Student: An arginine on one helix of the target, a Lactobacillus HTH LytTR-type domain-containing protein, meets both chains of this antibody Fv.

The target is: MQVEFKQDKQLKEDQLIIKAKKLTPEIEAALAFLEEKMAQKITVYQGSDVIILPLTSILFFETSDRHVWAHDREGSYLVKQTLRQLEANLPSDFDRASKSALVNCRQINAVKRSIMGCELGFTASYKKVFVSRRYYQTLISHLHEMR

The starting design is: VH: QVQLQESGAELVRPGASVKLSCKASGYTSTKAIMNWVKQRPGQGLEWIGNIGPYYDDINYNQKFKDKATLTVDKSSNTAYIQLSSPTSEDSAVYYCTREGNNRSYWGQGTTLTVSA VL: DIQLTQSPALMSASPGEKVTMTCSASSSIYNVYWYQQKPRSSPKPWIYLTSNLQSGVPARFSGSGSGTSYSLTISSMEAEDAATYYCQQDSETSSTFGGGTKLELK

Backbone model:
């Protein structure tokens, strides 16, 4: 198997391409390894422990007590970045729900409206996030586009 | 692949308001943070302020709060900095920067000269 | 506001020498960012989130630190590394640059 790097300045996004006569178990293993390494991850903290979480497992980020916390189904973890930095750097799947919350739109499974605002529910979790009026229309439009 | 096209060099008299521009191209995300940075000849970098990702999310270095006004025209993807009552101390290179996708993109810099 | 103090302001190194420069914060911060600037050029992003090299940055560069003390290290000086290096911190509402460390080839 030959491995080759070719630069193409015309690309809008980087590509990984494996060209082969047929799909073999060795090529399947290489694809899985590359997908795992290319999967976006975030470093979070719990006490003195350093934890690397896949972004797909994150339900939302929320500020509390002047800190940013990442929430998955199991717990909450300190993030050493600001919500502005996270919003600017994370995939477009993440949108603001309020000044204090950034949600993973792919993890939302319920939207409950009331006169007090909007509440988001997440797949296989009891955690909730409220959406402020400022962000509601943008967030709902994004959710409709993702269907 | 993001390109920042800044306005050209400016020579202004003291007191004449000046407005510098920075147009982003090659990347269309609206979630970027735009910063402005000042550098006097032979001197270090000074952060002036930033705007974004929302147009009402504006932060200033206290040193520049009464000197600089930041705005963005989202339809043209252009950020602006307006300098009020320029003096010779405002003579510098002004950089715009765009933050996003764990990258920081820098413009070429706009030289502002305030004459005596 | 948080102030960043870079040390030394000026240093020289011969090819092959190990270079270490520091960035000290007036209060605890999460991360610093490093920039390389050569004469007549705009600053180039070099290291982000304290220790991550930007694309194209040689592996001889490294960043480390936590709290109030951060550093940039070149394991073996090369002529092309002569430049001014700036550290930066970001918070939710502000940003600060250090005063710079000018690294010269001896």
């Amino acid at each position: 198997m030959q491995v080759e790097f070719k630069q193409d300045k015309q690309l809008k996004e980087d590509q990984l391409i494996i060209k082969a006569k047929k799909l073999t178990p060795e090529i399947e293993a290489a694809l899985a390894f590359l997908e795992e390494k290319m999967a976006q991850k975030i470093t979070v903290y719990q006490g003195s422990d350093v934890i690397i979480l896949p972004l797909t497992s994150i339900l939302f980020f929320e500020t509390s007590d002047r800190h940013v916390w990442a929430h998955d189904r199991e717990g909450s973890y300190l993030v050493k970045q600001t919500l502005r930095q996270l919003e600017a750097n994370l995939p477009s799947d993440f949108d603001r729900a309020s000044k204090s919350a950034l949600v993973n739109c792919r993890q939302i499974n319920a939207v409950k409206r009331s006169i007090m605002g909007c509440e988001l529910g997440f797949t296989a979790s009891y955690k909730k996030v409220f959406v402020s009026r400022r962000y509601y229309q943008t967030l709902i439009s994004h959710l409709h586009e993702m269907r | 692949q993001v390109q920042l096209q800044e306005s050209g060099a400016e020579l202004v008299r003291p007191g004449a308001s000046v407005k510098l521009s920075c147009k982003a191209s090659g990347y269309t995300s609206t979630k970027a943070i735009m910063n402005w940075v000042k550098q006097r000849p032979g001197q270090g970098l000074e952060w002036i302020g930033n705007i974004g990702p929302y147009y009402d999310d504006i932060n200033y270095n206290q040193k520049f709060k009464d000197k600089a006004t930041l705005t963005v025209d989202k339809s043209s993807n252009t950020a602006y900095i307006q300098l009020s009552s320029p003096t010779s101390e405002d003579s510098a290179v002004y950089y715009c920067t765009r933050e996003g996708n764990n990258r920081s993109y820098w413009g070429q810099g706009t030289t502002l000269t305030v004459s005596a | 506001d948080i102030q960043l103090t870079q040390s030394p302001a000026l240093m020289s190194a011969s090819p092959g020498e190990k270079v270490t420069m520091t960035c000290s914060a007036s209060s605890s911060i999460y991360n610093v960012y490093w920039y390389q600037q050569k004469p007549r050029s705009s600053p180039k992003p070099w290291i982000y989130l304290t220790s991550n090299l930007q694309s194209g940055v040689p592996a001889r560069f490294s960043g480390s630190g936590s709290g109030t003390s951060y550093s940039l290290t070149i394991s073996s000086m090369e002529a092309e590394d002569a430049a001014t290096y700036y550290c930066q911190q970001d918070s939710e509402t502000s940003s600060t640059f250090g005063g710079g460390t000018k690294l010269e080839l001896k």

Tutor: That is Arg84. Heavy and light chain residues take H: and L:, numbered sequentially along each chain, and target residues have no prefix. Every structure and binding outcome here comes from computation, with nothing measured.

Student: Do H:Ile33Tyr, L:Tyr30Glu and L:Glu92Tyr together improve, impair or maintain binding?

Tutor: They likely impair it greatly. In the parent, our best design so far, H:Ile33 in CDR-H1 rests on Arg84 and Ala88, L:Tyr30 in CDR-L1 contacts His67 and Lys80, and L:Glu92 in CDR-L3 meets Thr82, Leu83 and Arg84. The variant has no reliable pose, so crowding by the new rings is only a guess.

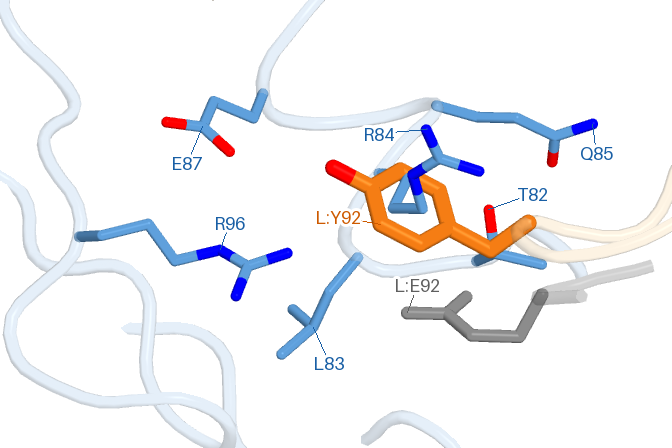
L:Glu92Tyr is laid onto the parent's pose near Thr82, Leu83 and Arg84, with the old side chain gray, the new one orange and the target blue. Here and below, any dashes link polar atoms that lie close in one sampled model; the text follows the consensus of the predictions, so the two can differ.

Student: Is the binder improved by H:Ile33Thr alone?

Tutor: The predictions say so, and this becomes the parent. Threonine gives up Ala88 and only grazes Arg84. The pose shifts: H:Ala32 meets Ala88 and the L:Ser91 backbone hydrogen-bonds to Arg84, while H:Asn50 and H:Gly52 let go of that arginine. The gain may come from this reseating.

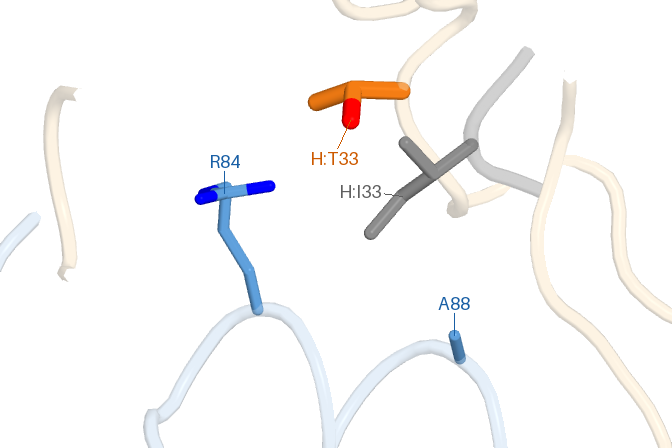
H:Ile33Thr is shown with Arg84 and Ala88.

Student: L:Tyr30Ile with L:Tyr33Val: keep or toss?

Tutor: Keep; predicted binding improves. L:Ile30 trades the tyrosine's contacts with His67 and Leu78 for Gln81, staying against Lys80, whose long carbon stem can suit a nonpolar neighbor. L:Val33, also in CDR-L1, loses the hydrogen bond to Gln85, but L:Asn31 makes one, and L:Glu92 gains a salt bridge to Arg96. Neither mutation can take sole credit.

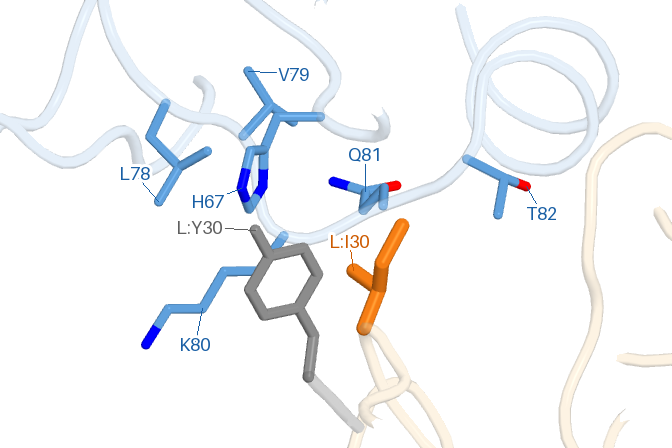
L:Tyr30Ile is shown with His67, Leu78, Lys80 and Gln81.

Student: Would a design with H:Asp57Gly and L:Asn31Tyr outcompete the parent?

Tutor: No, it is predicted to lose badly. H:Asp57 in CDR-H2 forms a salt bridge with Arg134, which glycine cannot. L:Asn31 hydrogen-bonds to Gln85 and the Lys80 backbone, where tyrosine may be too long. With no trustworthy pose, either could be responsible.

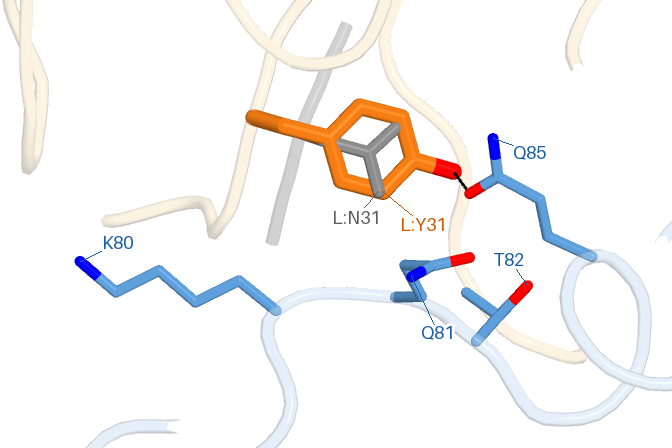
L:Asn31Tyr is shown with Lys80, Gln81 and Gln85.

Student: Can you tell me whether H:Ser29Thr with L:Leu49Lys damages the interface?

Tutor: Yes, binding likely suffers severely. H:Ser29 in CDR-H1 has no lasting contact, while L:Leu49 in CDR-L2 lies against Gln81. A positive charge near Lys80 might be unwelcome, but the placement is too uncertain to check.

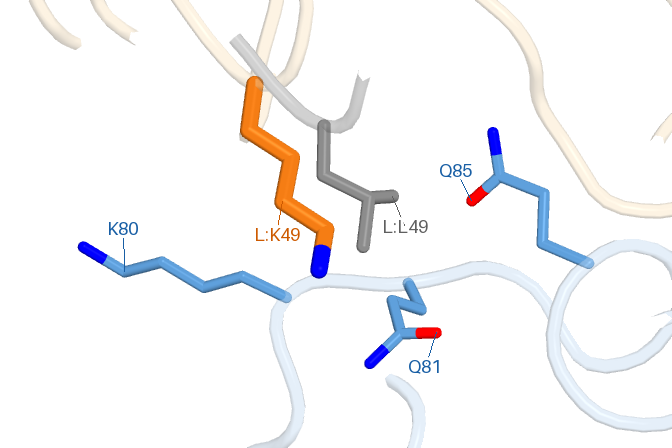
L:Leu49Lys is shown with Lys80, Gln81 and Gln85.

Student: What is your estimate for H:Tyr55Met, L:Ile30Val and L:Asn31Val?

Tutor: They likely impair binding sharply. H:Tyr55 in CDR-H2 nestles among Glu87, Arg96, Tyr135 and Thr138, hydrogen-bonding to Asp95 and the Arg96 backbone. Methionine has neither its ring nor its hydroxyl. Valine shortens L:Ile30's reach toward Lys80 and Gln81 and removes L:Asn31's amide. No dependable pose emerges to separate these effects.

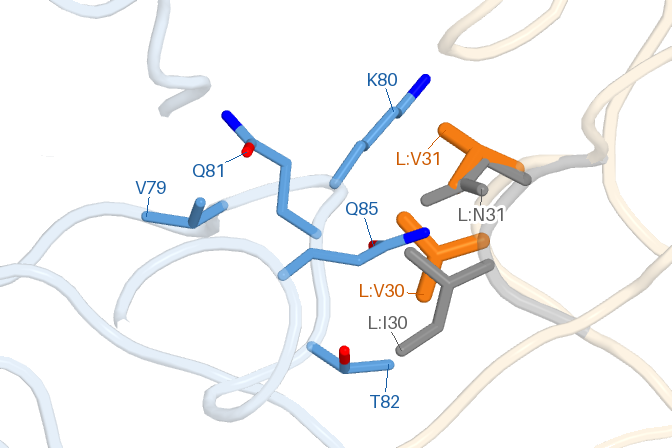
L:Ile30Val and L:Asn31Val are laid onto the parent's pose near Lys80, Gln81 and Gln85.

Student: Do H:Thr33Ile, L:Val33Met and L:Asp90Leu make a better binder?

Tutor: It appears so in the predictions, and all three carry forward. The restored H:Ile33 presses on Arg84, and L:Met33 just reaches Gln85. In CDR-L3, L:Leu90 exchanges the aspartate's salt bridge to Arg84 for packing against Gln85, so that charge pair seems dispensable. H:Lys31 and H:Tyr54 also settle against Asp95. Isoleucine's return may depend on its new surroundings, or be outweighed by the other mutations.

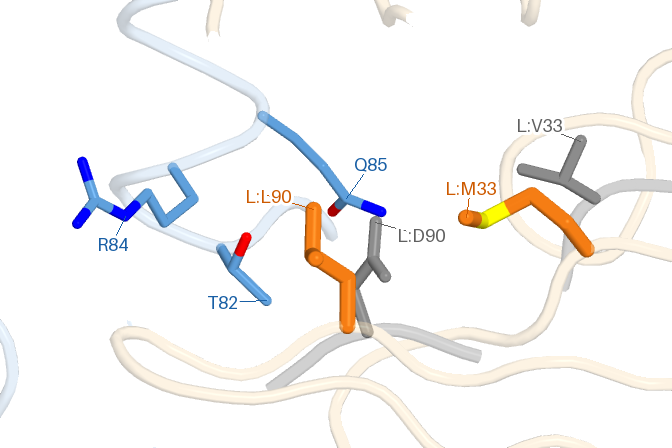
L:Asp90Leu and L:Val33Met are shown with Thr82, Arg84 and Gln85.

Student: H:Asp57Tyr, H:Arg103Thr and L:Glu92Gln: keep or toss?

Tutor: Toss; predicted binding falls steeply. In the parent, H:Asp57 pairs with Arg84 and Arg134, and L:Glu92 with Arg96, while H:Arg103 in CDR-H3 merely brushes Asn89. Removing both carboxylates from this arginine-rich surface is a plausible cause, though there is no credible pose to confirm it.

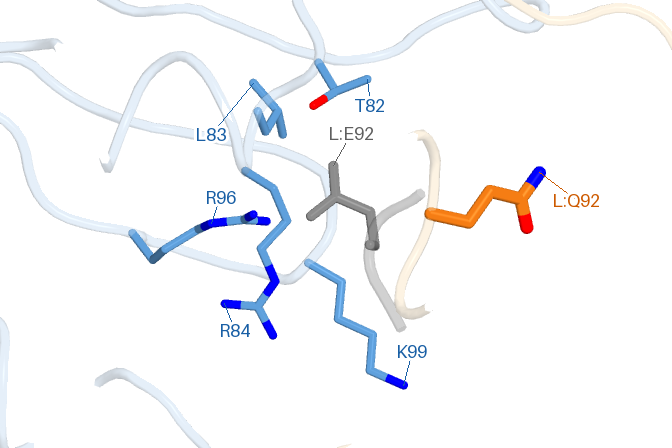
L:Glu92Gln is laid onto the parent's pose near Leu83, Arg84 and Arg96.

Student: Would a variant with H:Gly52Thr, H:Asn59Trp and H:Gly100Leu beat the parent for the target?

Tutor: Yes, it is predicted to, and it becomes the parent. In CDR-H2, H:Thr52 hydrogen-bonds to Arg84 and Glu87, where glycine had no steady contact. A hydroxyl suits that pair because it can both accept and donate. H:Asn50 also regains Arg84. H:Trp59 only skims Arg84, and H:Leu100 in CDR-H3 skims Ala88 and Asn89, like the residues they replace. Threonine is the likeliest contributor, but it is not isolated.

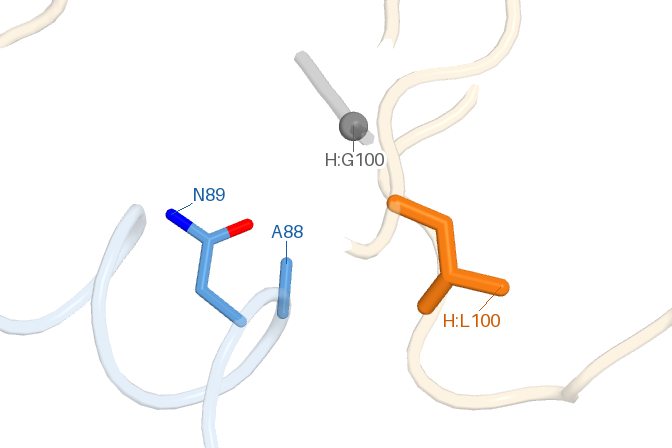
H:Gly100Leu is shown with Ala88 and Asn89.

Student: Do H:Asn50Gly, H:Tyr54Trp and L:Met33Ile harm the interface?

Tutor: Yes, binding likely suffers heavily. Glycine removes H:Asn50's hydrogen bond from CDR-H2 to Arg84, and H:Thr52 loses its own. In the same loop, H:Trp54 keeps the hydrogen bond to Asp95 and the contact with Thr138, but no longer packs against Asp95. L:Ile33 grazes Gln85 as methionine does. I suspect the loosened hold on Arg84.

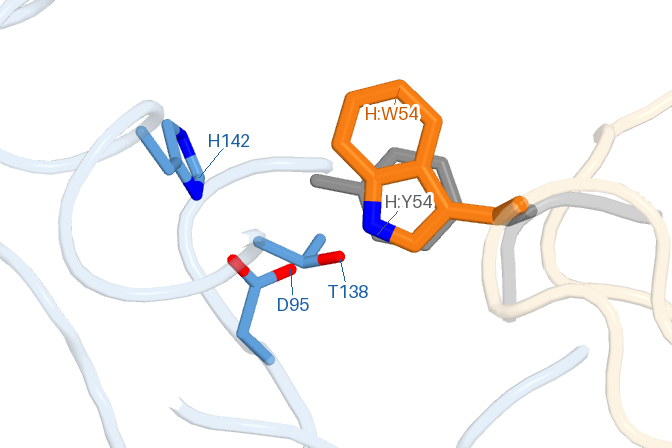
H:Tyr54Trp is shown with Asp95, Thr138 and His142.

Student: Do H:Tyr54Phe, H:Asp56Gly and L:Ser28Thr improve, impair or maintain binding?

Tutor: They likely impair it. H:Phe54 stays on Thr138 but, lacking a hydroxyl, loses Asp95. Nearby, H:Gly56 preserves the backbone hydrogen bond to Arg134, and neither residue at L:28 in CDR-L1 holds the target. The missing hydroxyl is the most visible suspect, though glycine could also loosen the loop.

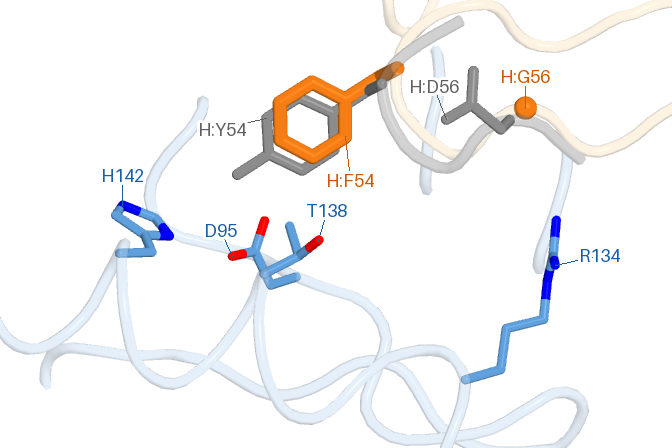
H:Tyr54Phe and H:Asp56Gly are shown with Asp95, Arg134 and Thr138.

Student: Is the binder improved by H:Tyr54Arg, H:Asn102Gly and L:Asn31Ser?

Tutor: It appears not; modelled binding is much worse. H:Arg54 turns the hydrogen bond with Asp95 into a salt bridge, but H:Lys31 loses its own bridge there, perhaps through competition. In CDR-H3, H:Gly102 keeps only the backbone bond to Asn89, without asparagine's side-chain contacts. L:Ser31 holds neither Lys80 nor Gln85, presumably being too short.

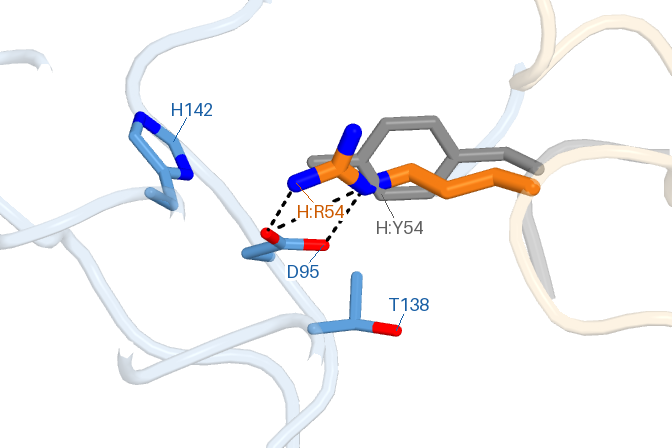
H:Tyr54Arg is shown with Asp95, Thr138 and His142.

Student: H:Ile33Val, H:Asp57Glu and L:Ile30Pro: keep or toss?

Tutor: Toss; binding is expected to worsen. H:Val33 loses Arg84 and Ala88, although threonine's earlier gain shows that a small residue here need not hurt. H:Glu57 still hydrogen-bonds to Tyr135 but misses Arg134, suggesting that length matters as well as charge. L:Pro30 keeps Lys80 and Gln81 but drops Thr82.

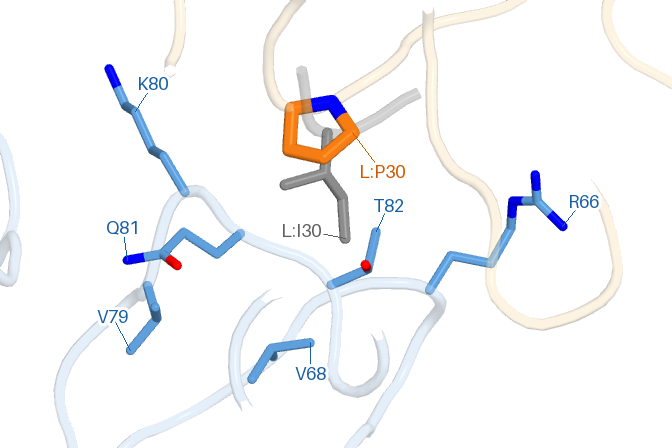
L:Ile30Pro is shown with Lys80, Gln81 and Thr82.

Student: Would H:Tyr27Arg, H:Arg103Tyr and L:Ile30Leu together outcompete the parent?

Tutor: No, the predictions have that design losing. H:27 in CDR-H1 and H:103 have no steady contact before or after, and L:Leu30 adds Val68 to isoleucine's contacts, so these positions do not explain the loss. Indirectly, Arg84 exchanges H:Asn50 and H:Thr52 for H:Asn35 and H:Glu99, perhaps a poorer arrangement.

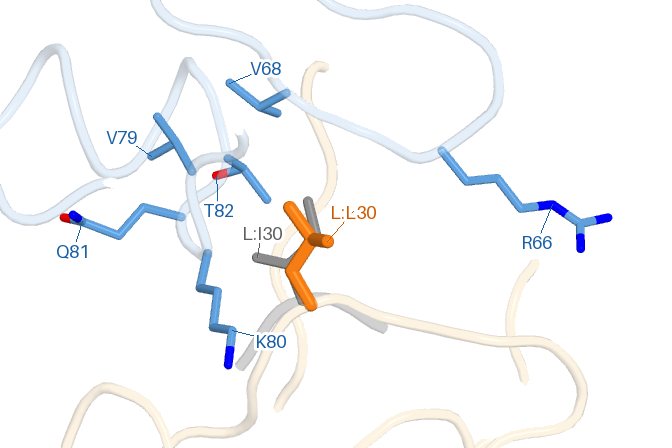
L:Ile30Leu is shown with Val68, Lys80, Gln81 and Thr82.

Student: Can you tell me whether H:Thr52Gly with L:Leu90Glu damages the interface?

Tutor: Yes, binding likely suffers. Glycine gives up threonine's hydrogen bonds to Arg84 and Glu87. L:Glu90 hydrogen-bonds to Gln85 and forms no salt bridge with Arg84, which the leucine now lies against. The pose shifts, and H:Lys31 loses Ser92, Phe94 and Asp95. This fits a role for H:Thr52 in seating the heavy chain, though the glutamate may share the blame.

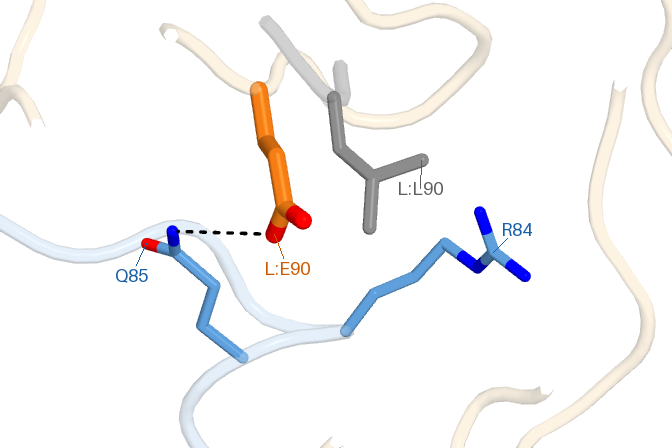
L:Leu90Glu is shown with Arg84 and Gln85.

Student: Which design comes out best?

Tutor: The one that adds H:Gly52Thr, H:Asn59Trp and H:Gly100Leu. It also carries L:Tyr30Ile, L:Tyr33Met and L:Asp90Leu, with H:Ile33 restored. It is predicted to bind far better than the start, with a confidently modelled interface.

Its sequence is: VH: QVQLQESGAELVRPGASVKLSCKASGYTSTKAIMNWVKQRPGQGLEWIGNITPYYDDIWYNQKFKDKATLTVDKSSNTAYIQLSSPTSEDSAVYYCTRELNNRSYWGQGTTLTVSA VL: DIQLTQSPALMSASPGEKVTMTCSASSSIINVMWYQQKPRSSPKPWIYLTSNLQSGVPARFSGSGSGTSYSLTISSMEAEDAATYYCQQLSETSSTFGGGTKLELK

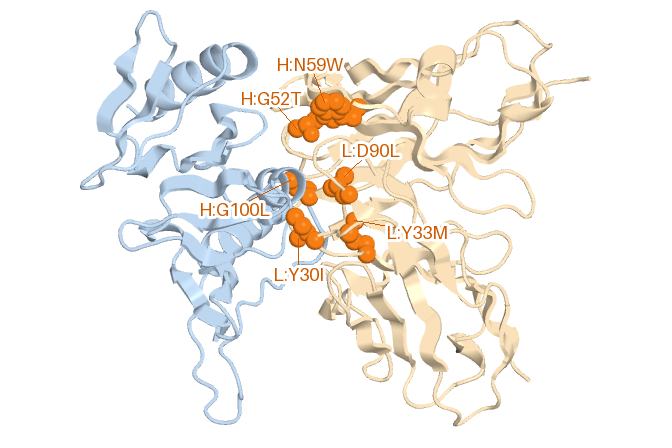
The whole final complex has the target in pale blue, the binder in pale orange and side chains that differ from the start as orange spheres.

Student: So what does this target want from a binder?

Tutor: Around Arg84, the predictions favor small polar partners, H:Asn50 and H:Thr52, with nonpolar packing from H:Ile33 and L:Leu90. They favor opposite charges at H:Asp57 for Arg134, L:Glu92 for Arg96 and H:Lys31 for Asp95. Tyrosines suit H:54, beside Asp95 and Thr138, and H:55, among Glu87, Arg96 and Tyr135. Asparagines suit L:31, facing Lys80 and Gln85, and H:102, facing Asn89, while L:Ile30 and L:Leu49 cover Gln81.

The predictions disfavor designs that strip those polar groups, neutralize or lengthen H:Asp57, neutralize L:Glu92, or put lysine at L:49. Every replacement of L:Asn31 or H:Tyr54 also belongs to a design with poorer predicted binding. Since nearly all mutations come in groups, these preferences remain inferences.